The target is a RelE/ParE family toxin from a type II toxin-antitoxin system of an unclassified Brevundimonas, and the sequence used may be just one domain of it. The site is a largely helical patch with adjoining loops, where aromatic, small nonpolar and acidic side chains lie close together. The binder is a nanobody, numbered sequentially along its chain rather than by an antibody scheme. Every structure and every shift in binding described here is computed, not measured.

Target sequence: MEIASIRHKALRQFAETGRSKGLPAALVGRLTNILAYIDAIATEDELLFPPNFGAHRLTGDRAGVWSLVLTRNWRLTFRVTPDLEIEDMDLEDYH

Starting nanobody: QVQLQESGGGLVQPGGSLRLSCAASGTIASMKLVGWYRQAPGKERELVASILRNDYTFYAESVEGRFTISRDNVKNTLYLQMNSLKPEDTAMYYCRDSKSGSWGQGTQVTVSS

Do Y59I and K99G together tend to improve or spoil binding? They are predicted to improve it, and this mutant becomes the current lead. Position 59 in CDR2 only grazes the target's Pro51 either way, while position 99 in CDR3 goes from brushing Asp39 and Ala40 to brushing Ala40 and Ala42. Nearby, the binder's Arg96 gains a salt bridge to the target's Glu46, and Ser98 moves its hydrogen bond from the Ala40 backbone to Glu46. A resettled CDR3 may explain the gain.

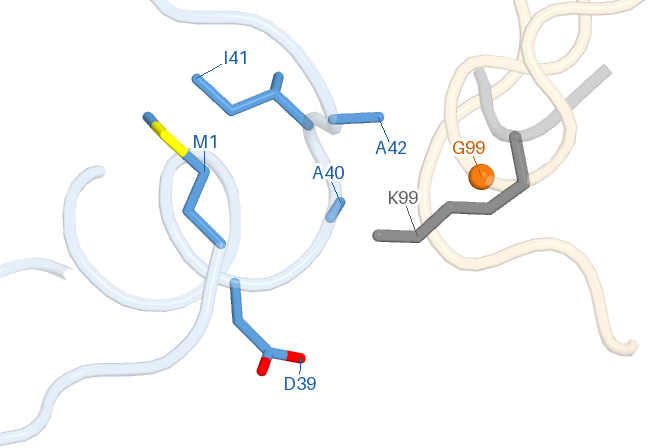
K99G beside the target's Asp39, Ala40, Ile41 and Ala42, with the old side chain gray, the new one orange and target residues blue. Here and below, any dashes link polar atoms that lie close in one sampled model; the discussion ignores those that don't recur across predictions.

How does L52P fare against the current lead? It fares far worse in the prediction. The binder's Leu52, in CDR2, rests against the target's helical Asn33 and Ala36, and with proline no reliable binding arrangement emerges. Proline has less reach and restricts the backbone, either of which could disturb that fit.

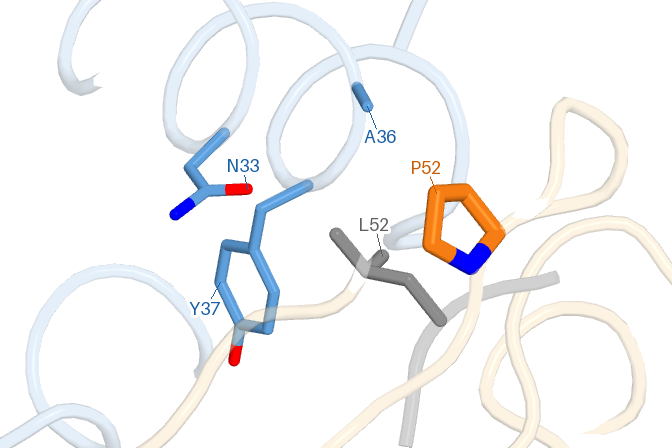
L52P with the target's Asn33, Ala36 and Tyr37.

Does S98F affect how the nanobody binds? It seems to: predicted binding weakens sharply. Phenylalanine cannot make Ser98's hydrogen bond to the target's Glu46, and only skims that residue and Ala40. The binder's framework Tyr37 also loses its packing against the target's Phe49.

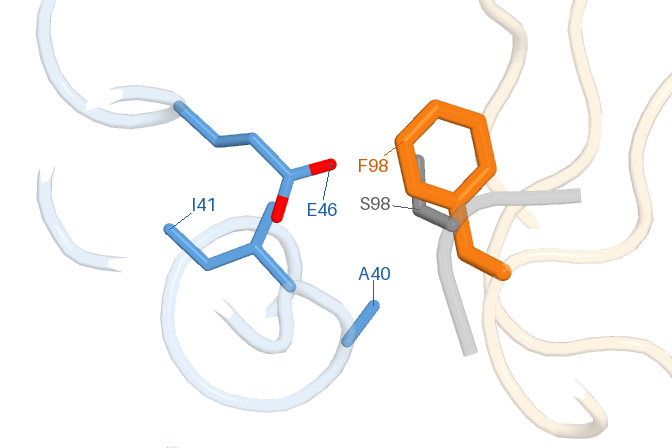
S98F with the target's Ala40, Ile41 and Glu46.

Do L52I and Y56K make a weaker or a stronger binder? A much weaker one is predicted, with no dependable placement on the target. In the current lead, both CDR2 residues lie against the target's Asn33, and Leu52 also meets Ala36. Branching nearer the backbone or trading a ring for a charge could each spoil that packing.

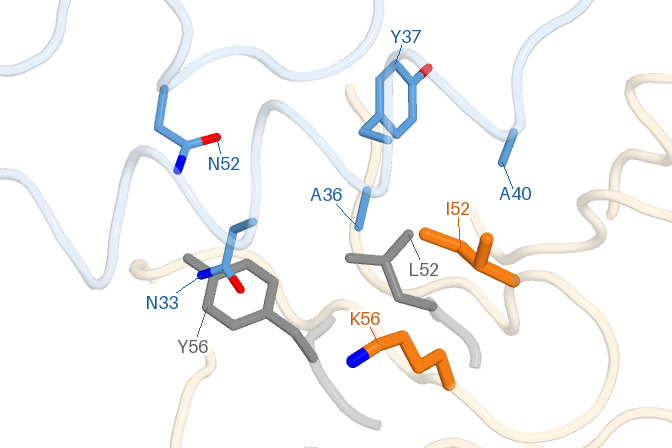
L52I and Y56K near the target's Asn33, Ala36 and Asn52.

Is L33G with G99I a help, a hindrance or neither? A large hindrance, by the prediction, and the model cannot settle on a complex. Glycine removes the CDR1 side chain that covers the target's Tyr37 and Ala40, while isoleucine adds bulk where Gly99 brushes Ala40 and Ala42. Either could be responsible.

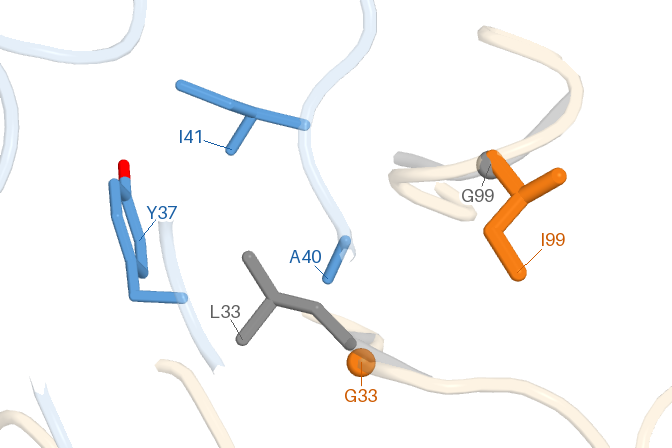
L33G and G99I, overlaid on the earlier pose, with the target's Tyr37, Ala40 and Ile41.

How do L33S and R96Y alter recognition of the target? Predicted recognition worsens greatly, leaving no trustworthy pose. Small, polar serine seems a poor substitute for leucine against the target's Tyr37 and Ala40, and tyrosine lacks the charge that pairs Arg96 with the target's Glu46.

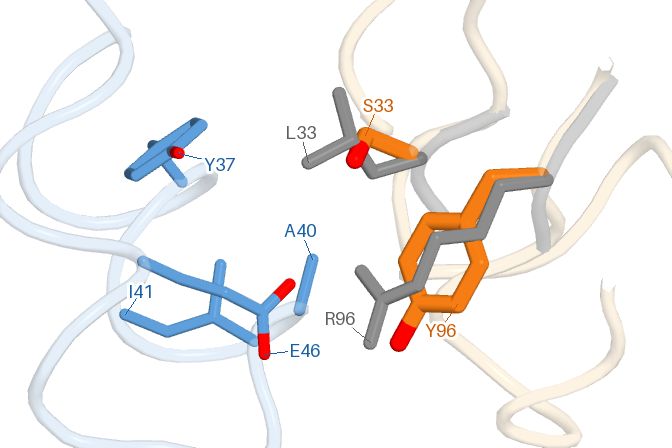
L33S and R96Y, overlaid on the earlier pose, with the target's Tyr37, Ala40 and Glu46.

Do F58I and G101D tend to improve binding or spoil it? They improve it in the model, and this mutant takes over as the current lead. In CDR2, Ile58 keeps phenylalanine's packing on the target's Tyr37 and Pro50 but gives up Phe53. Position 101 in CDR3 has no lasting target contact before or after. The binder's Tyr56 gains a hydrogen bond to the target's Asn52, while Ser98 loses its bond to Glu46. The smaller residue at 58 may let CDR2 sit differently, but neither change is tested alone.

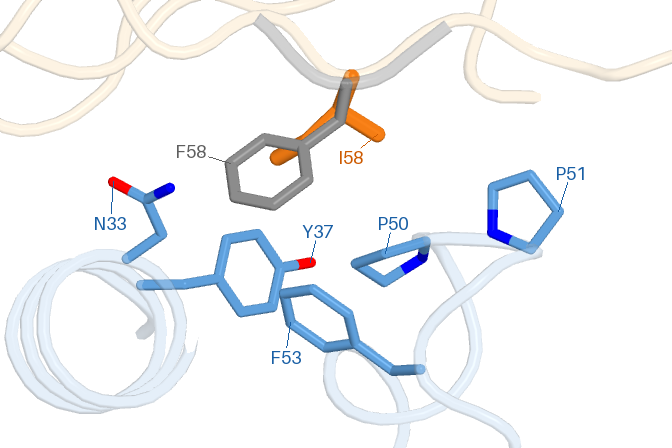
F58I with the target's Tyr37, Pro50 and Phe53.

How does the N54R and G99S mutant compare with the current lead? It is predicted to fare far worse, without a convincing bound arrangement. Asn54 in CDR2 hydrogen-bonds to the target's Asn33, and a long, charged arginine may not fit that spacing. Serine replaces a glycine that just grazes Ala40, and its share in the result is unknown.

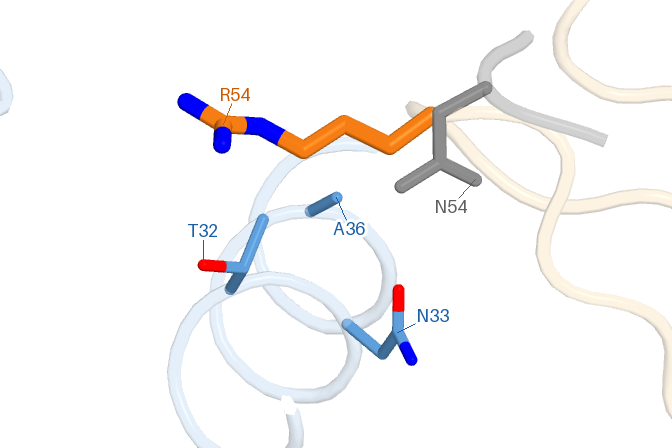
N54R, overlaid on the earlier pose, with the target's Thr32, Asn33 and Ala36.

Does I59Y affect binding? It doesn't appear to: the prediction is about the same, and the current lead keeps Ile59. Both residues only skim the target's Pro51. This suggests that K99G mattered more in the first mutant, although the background now differs.

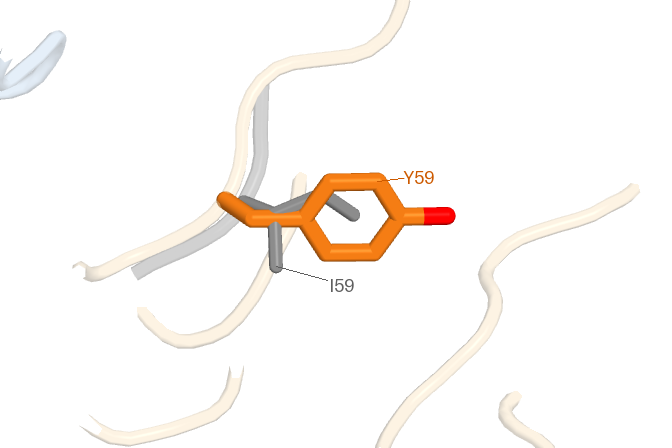
I59Y, with no target residue close enough to be drawn.

Do L33I and I58V leave the binder stronger or weaker? Much weaker, according to the model. Ile33 still meets the target's Tyr37 and Ala40, and Val58 still meets Tyr37 and Pro50, but the binder's Tyr56 loses its hydrogen bond to Asn52. The contacts hardly explain so large a drop; exact side-chain shape may matter here.

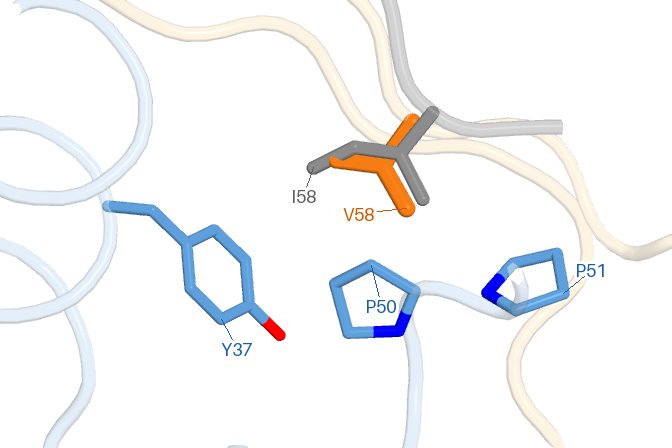
I58V with the target's Tyr37, Pro50 and Pro51.

What is the verdict on K32A with S98A? A large predicted hindrance. Lys32 in CDR1 forms a salt bridge with the target's Asp39 and leans on Ala40, whereas alanine merely brushes Ala40. Position 98 loses a faint contact with Glu46, and the binder's Glu61 no longer rests on Pro51. The missing charge pair is a plausible cause, though it is not isolated.

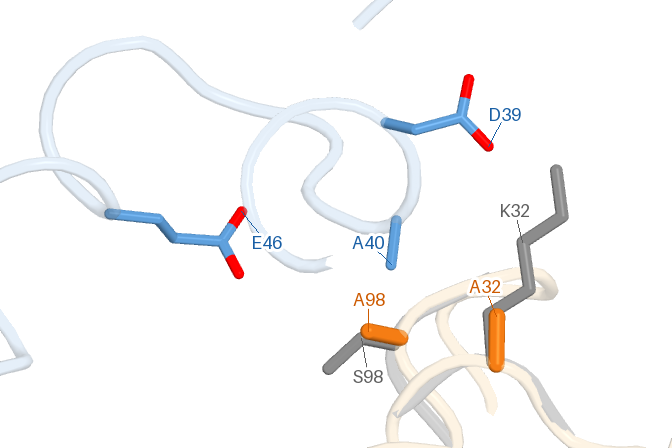
K32A and S98A with the target's Asp39, Ala40 and Glu46.

How does G99T alter recognition? Recognition is predicted to improve, making this mutant the current lead. Glycine only grazes the target's Ala40, but Thr99 hydrogen-bonds to the backbone of Ala40 through both its own backbone and its side chain. The binder's Leu52 also regains packing on Asn33. Threonine's short reach and hydroxyl seem well matched to this exposed stretch of backbone.

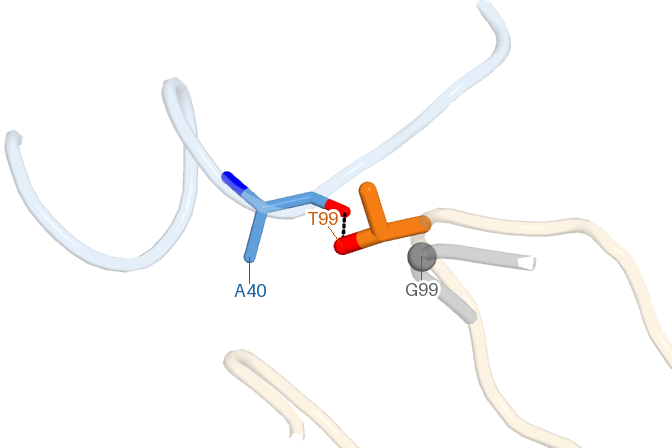
G99T with the target's Ala40.

With Thr99 in place, does S98F tend to improve or spoil binding? It spoils predicted binding badly. Ser98 lightly touches the target's Ala40, Ala42 and Glu46; the ring skims Tyr37, Ala40, Glu46 and Phe49 without packing firmly, and Thr99 loses its hydrogen bonds to Ala40. Since serine has no hydrogen bond of its own to lose this time, bulk is the likelier problem.

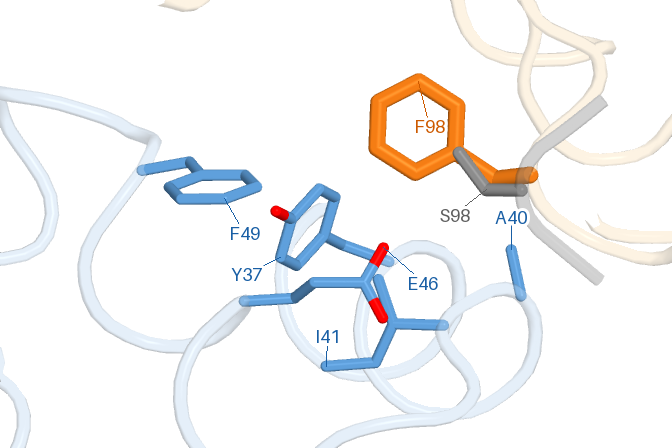
S98F with the target's Tyr37, Ala40, Glu46 and Phe49.

How does L33Y with Y56N fare? Far worse than the current lead in the model, which finds no firm way to seat it. Tyrosine may be too large for Leu33's place against the target's Tyr37 and Ala40. Asparagine may be too short to copy Tyr56, which lies on Asn33 and hydrogen-bonds to Asn52.

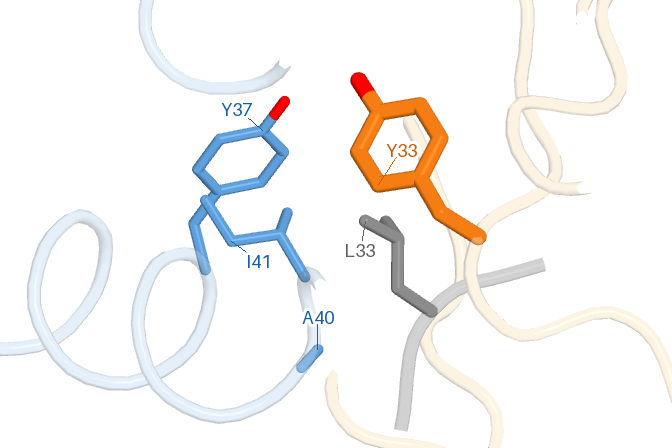
L33Y with the target's Tyr37, Ala40 and Ile41.

Do L33I and L52F affect binding? They seem to: computed binding falls steeply and the pose becomes uncertain. The original leucines cover the target's helix, Leu33 at Tyr37 and Ala40, and Leu52 at Asn33 and Ala36. Both replacements are hydrophobic, so nonpolar character alone is apparently not enough.

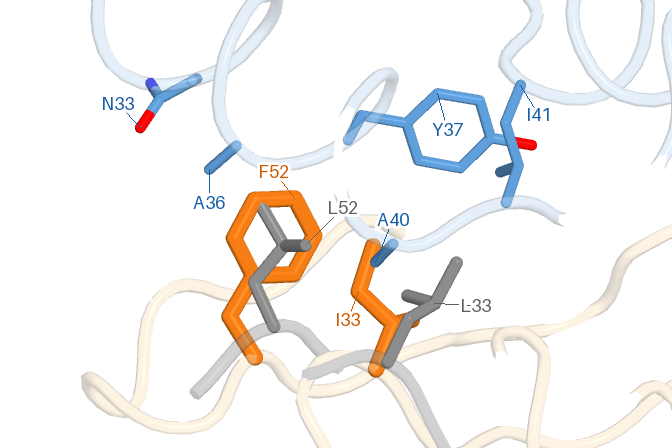
L52F and L33I with the target's Asn33, Ala36, Tyr37 and Ala40.

Do Y56Q and R96G make a weaker or a stronger binder? A far weaker one is expected, and it sits differently on the target. Gln56 packs against Ala36 and hydrogen-bonds to Asp39, in place of tyrosine's contacts with Asn33 and Asn52. Gly96 gives up the salt bridge to Glu46 and holds no steady contact. The new interactions apparently do not repay those lost.

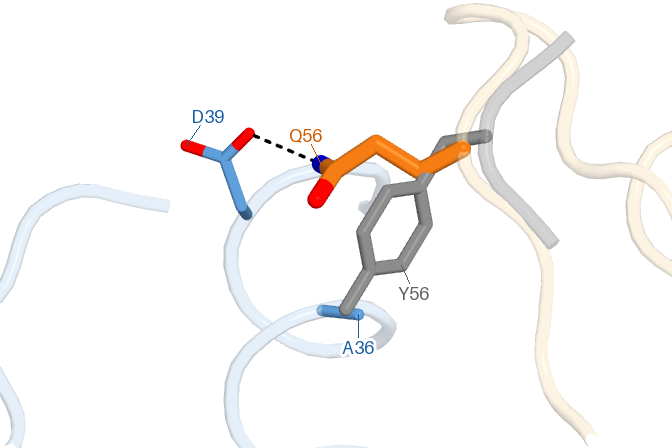
Y56Q with the target's Ala36 and Asp39, the old binder overlaid on the new pose.

Is N54G a help, a hindrance or neither? A hindrance in the prediction, plain but not drastic. The binder's Asn54 hydrogen-bonds to the target's Asn33, while glycine keeps no lasting contact. As this change comes alone, it suggests that the bond is useful, though added loop flexibility could also count.

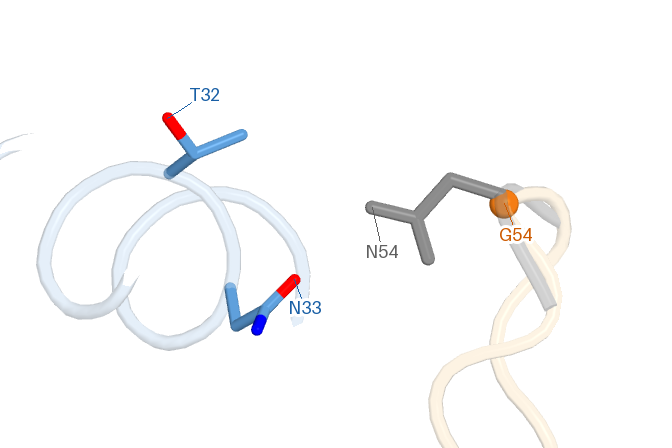
N54G with the target's Thr32 and Asn33.

How do K32Y and R96N alter recognition? Predicted recognition worsens greatly, and no credible complex is found. Both changes remove positive charges, those of Lys32 facing the target's Asp39 and Arg96 facing its Glu46. Neutral polar residues cannot reproduce those salt bridges, which probably explains the loss.

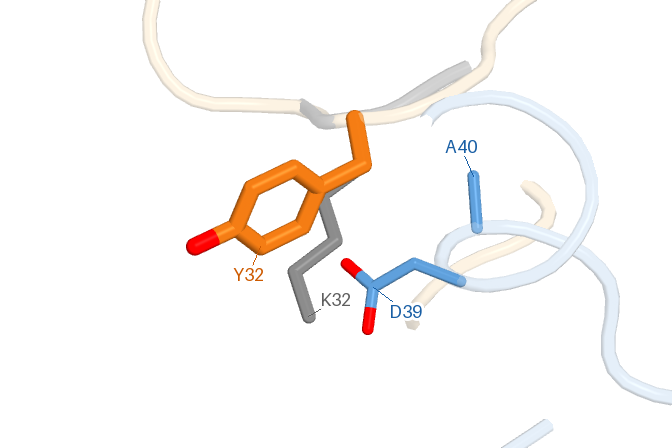
K32Y, overlaid on the earlier pose, with the target's Asp39 and Ala40.

The best design overall is the G99T mutant, which differs from the start by F58I, Y59I, K99T and G101D. It is predicted to bind far better than the starting nanobody, with a confidently modelled interface.

Final sequence: QVQLQESGGGLVQPGGSLRLSCAASGTIASMKLVGWYRQAPGKERELVASILRNDYTIIAESVEGRFTISRDNVKNTLYLQMNSLKPEDTAMYYCRDSTSDSWGQGTQVTVSS

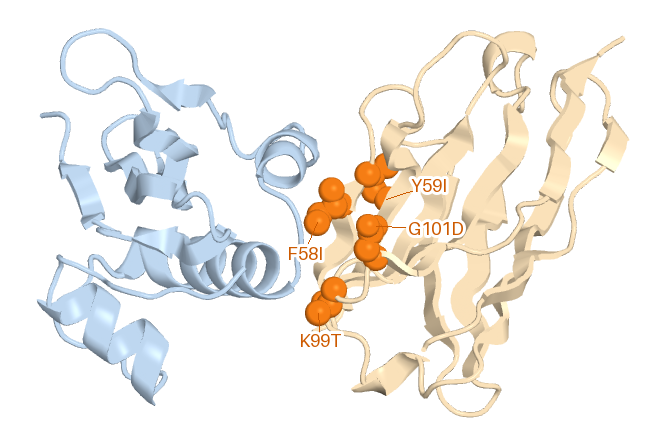
The whole final complex, with the target pale blue, the binder pale orange and the side chains that differ from the start as orange spheres.

The predictions favor a binder that covers the target's helix with closely fitted nonpolar side chains: Leu33 on Tyr37 and Ala40, Leu52 on Asn33 and Ala36, and Ile58 on Tyr37 and Pro50. In the framework, the binder's Tyr37 and Leu47 rest on the target's Phe49, and its Glu61 on Pro51. Around this packing, the predictions favor positive charges at 32 and 96 to meet the target's Asp39 and Glu46, asparagine at 54 for Asn33, tyrosine at 56 to span Asn33 and Asn52, and threonine at 99 for the Ala40 backbone. Position 59 accepts isoleucine or tyrosine.

The clearest things to avoid, each tested alone, are phenylalanine at 98, proline at 52 and glycine at 54. Mutants that remove either positive charge, replace Tyr56 or reshape the leucines at 33 and 52 also fare poorly in the model, although that evidence comes from paired changes and says less about any one position.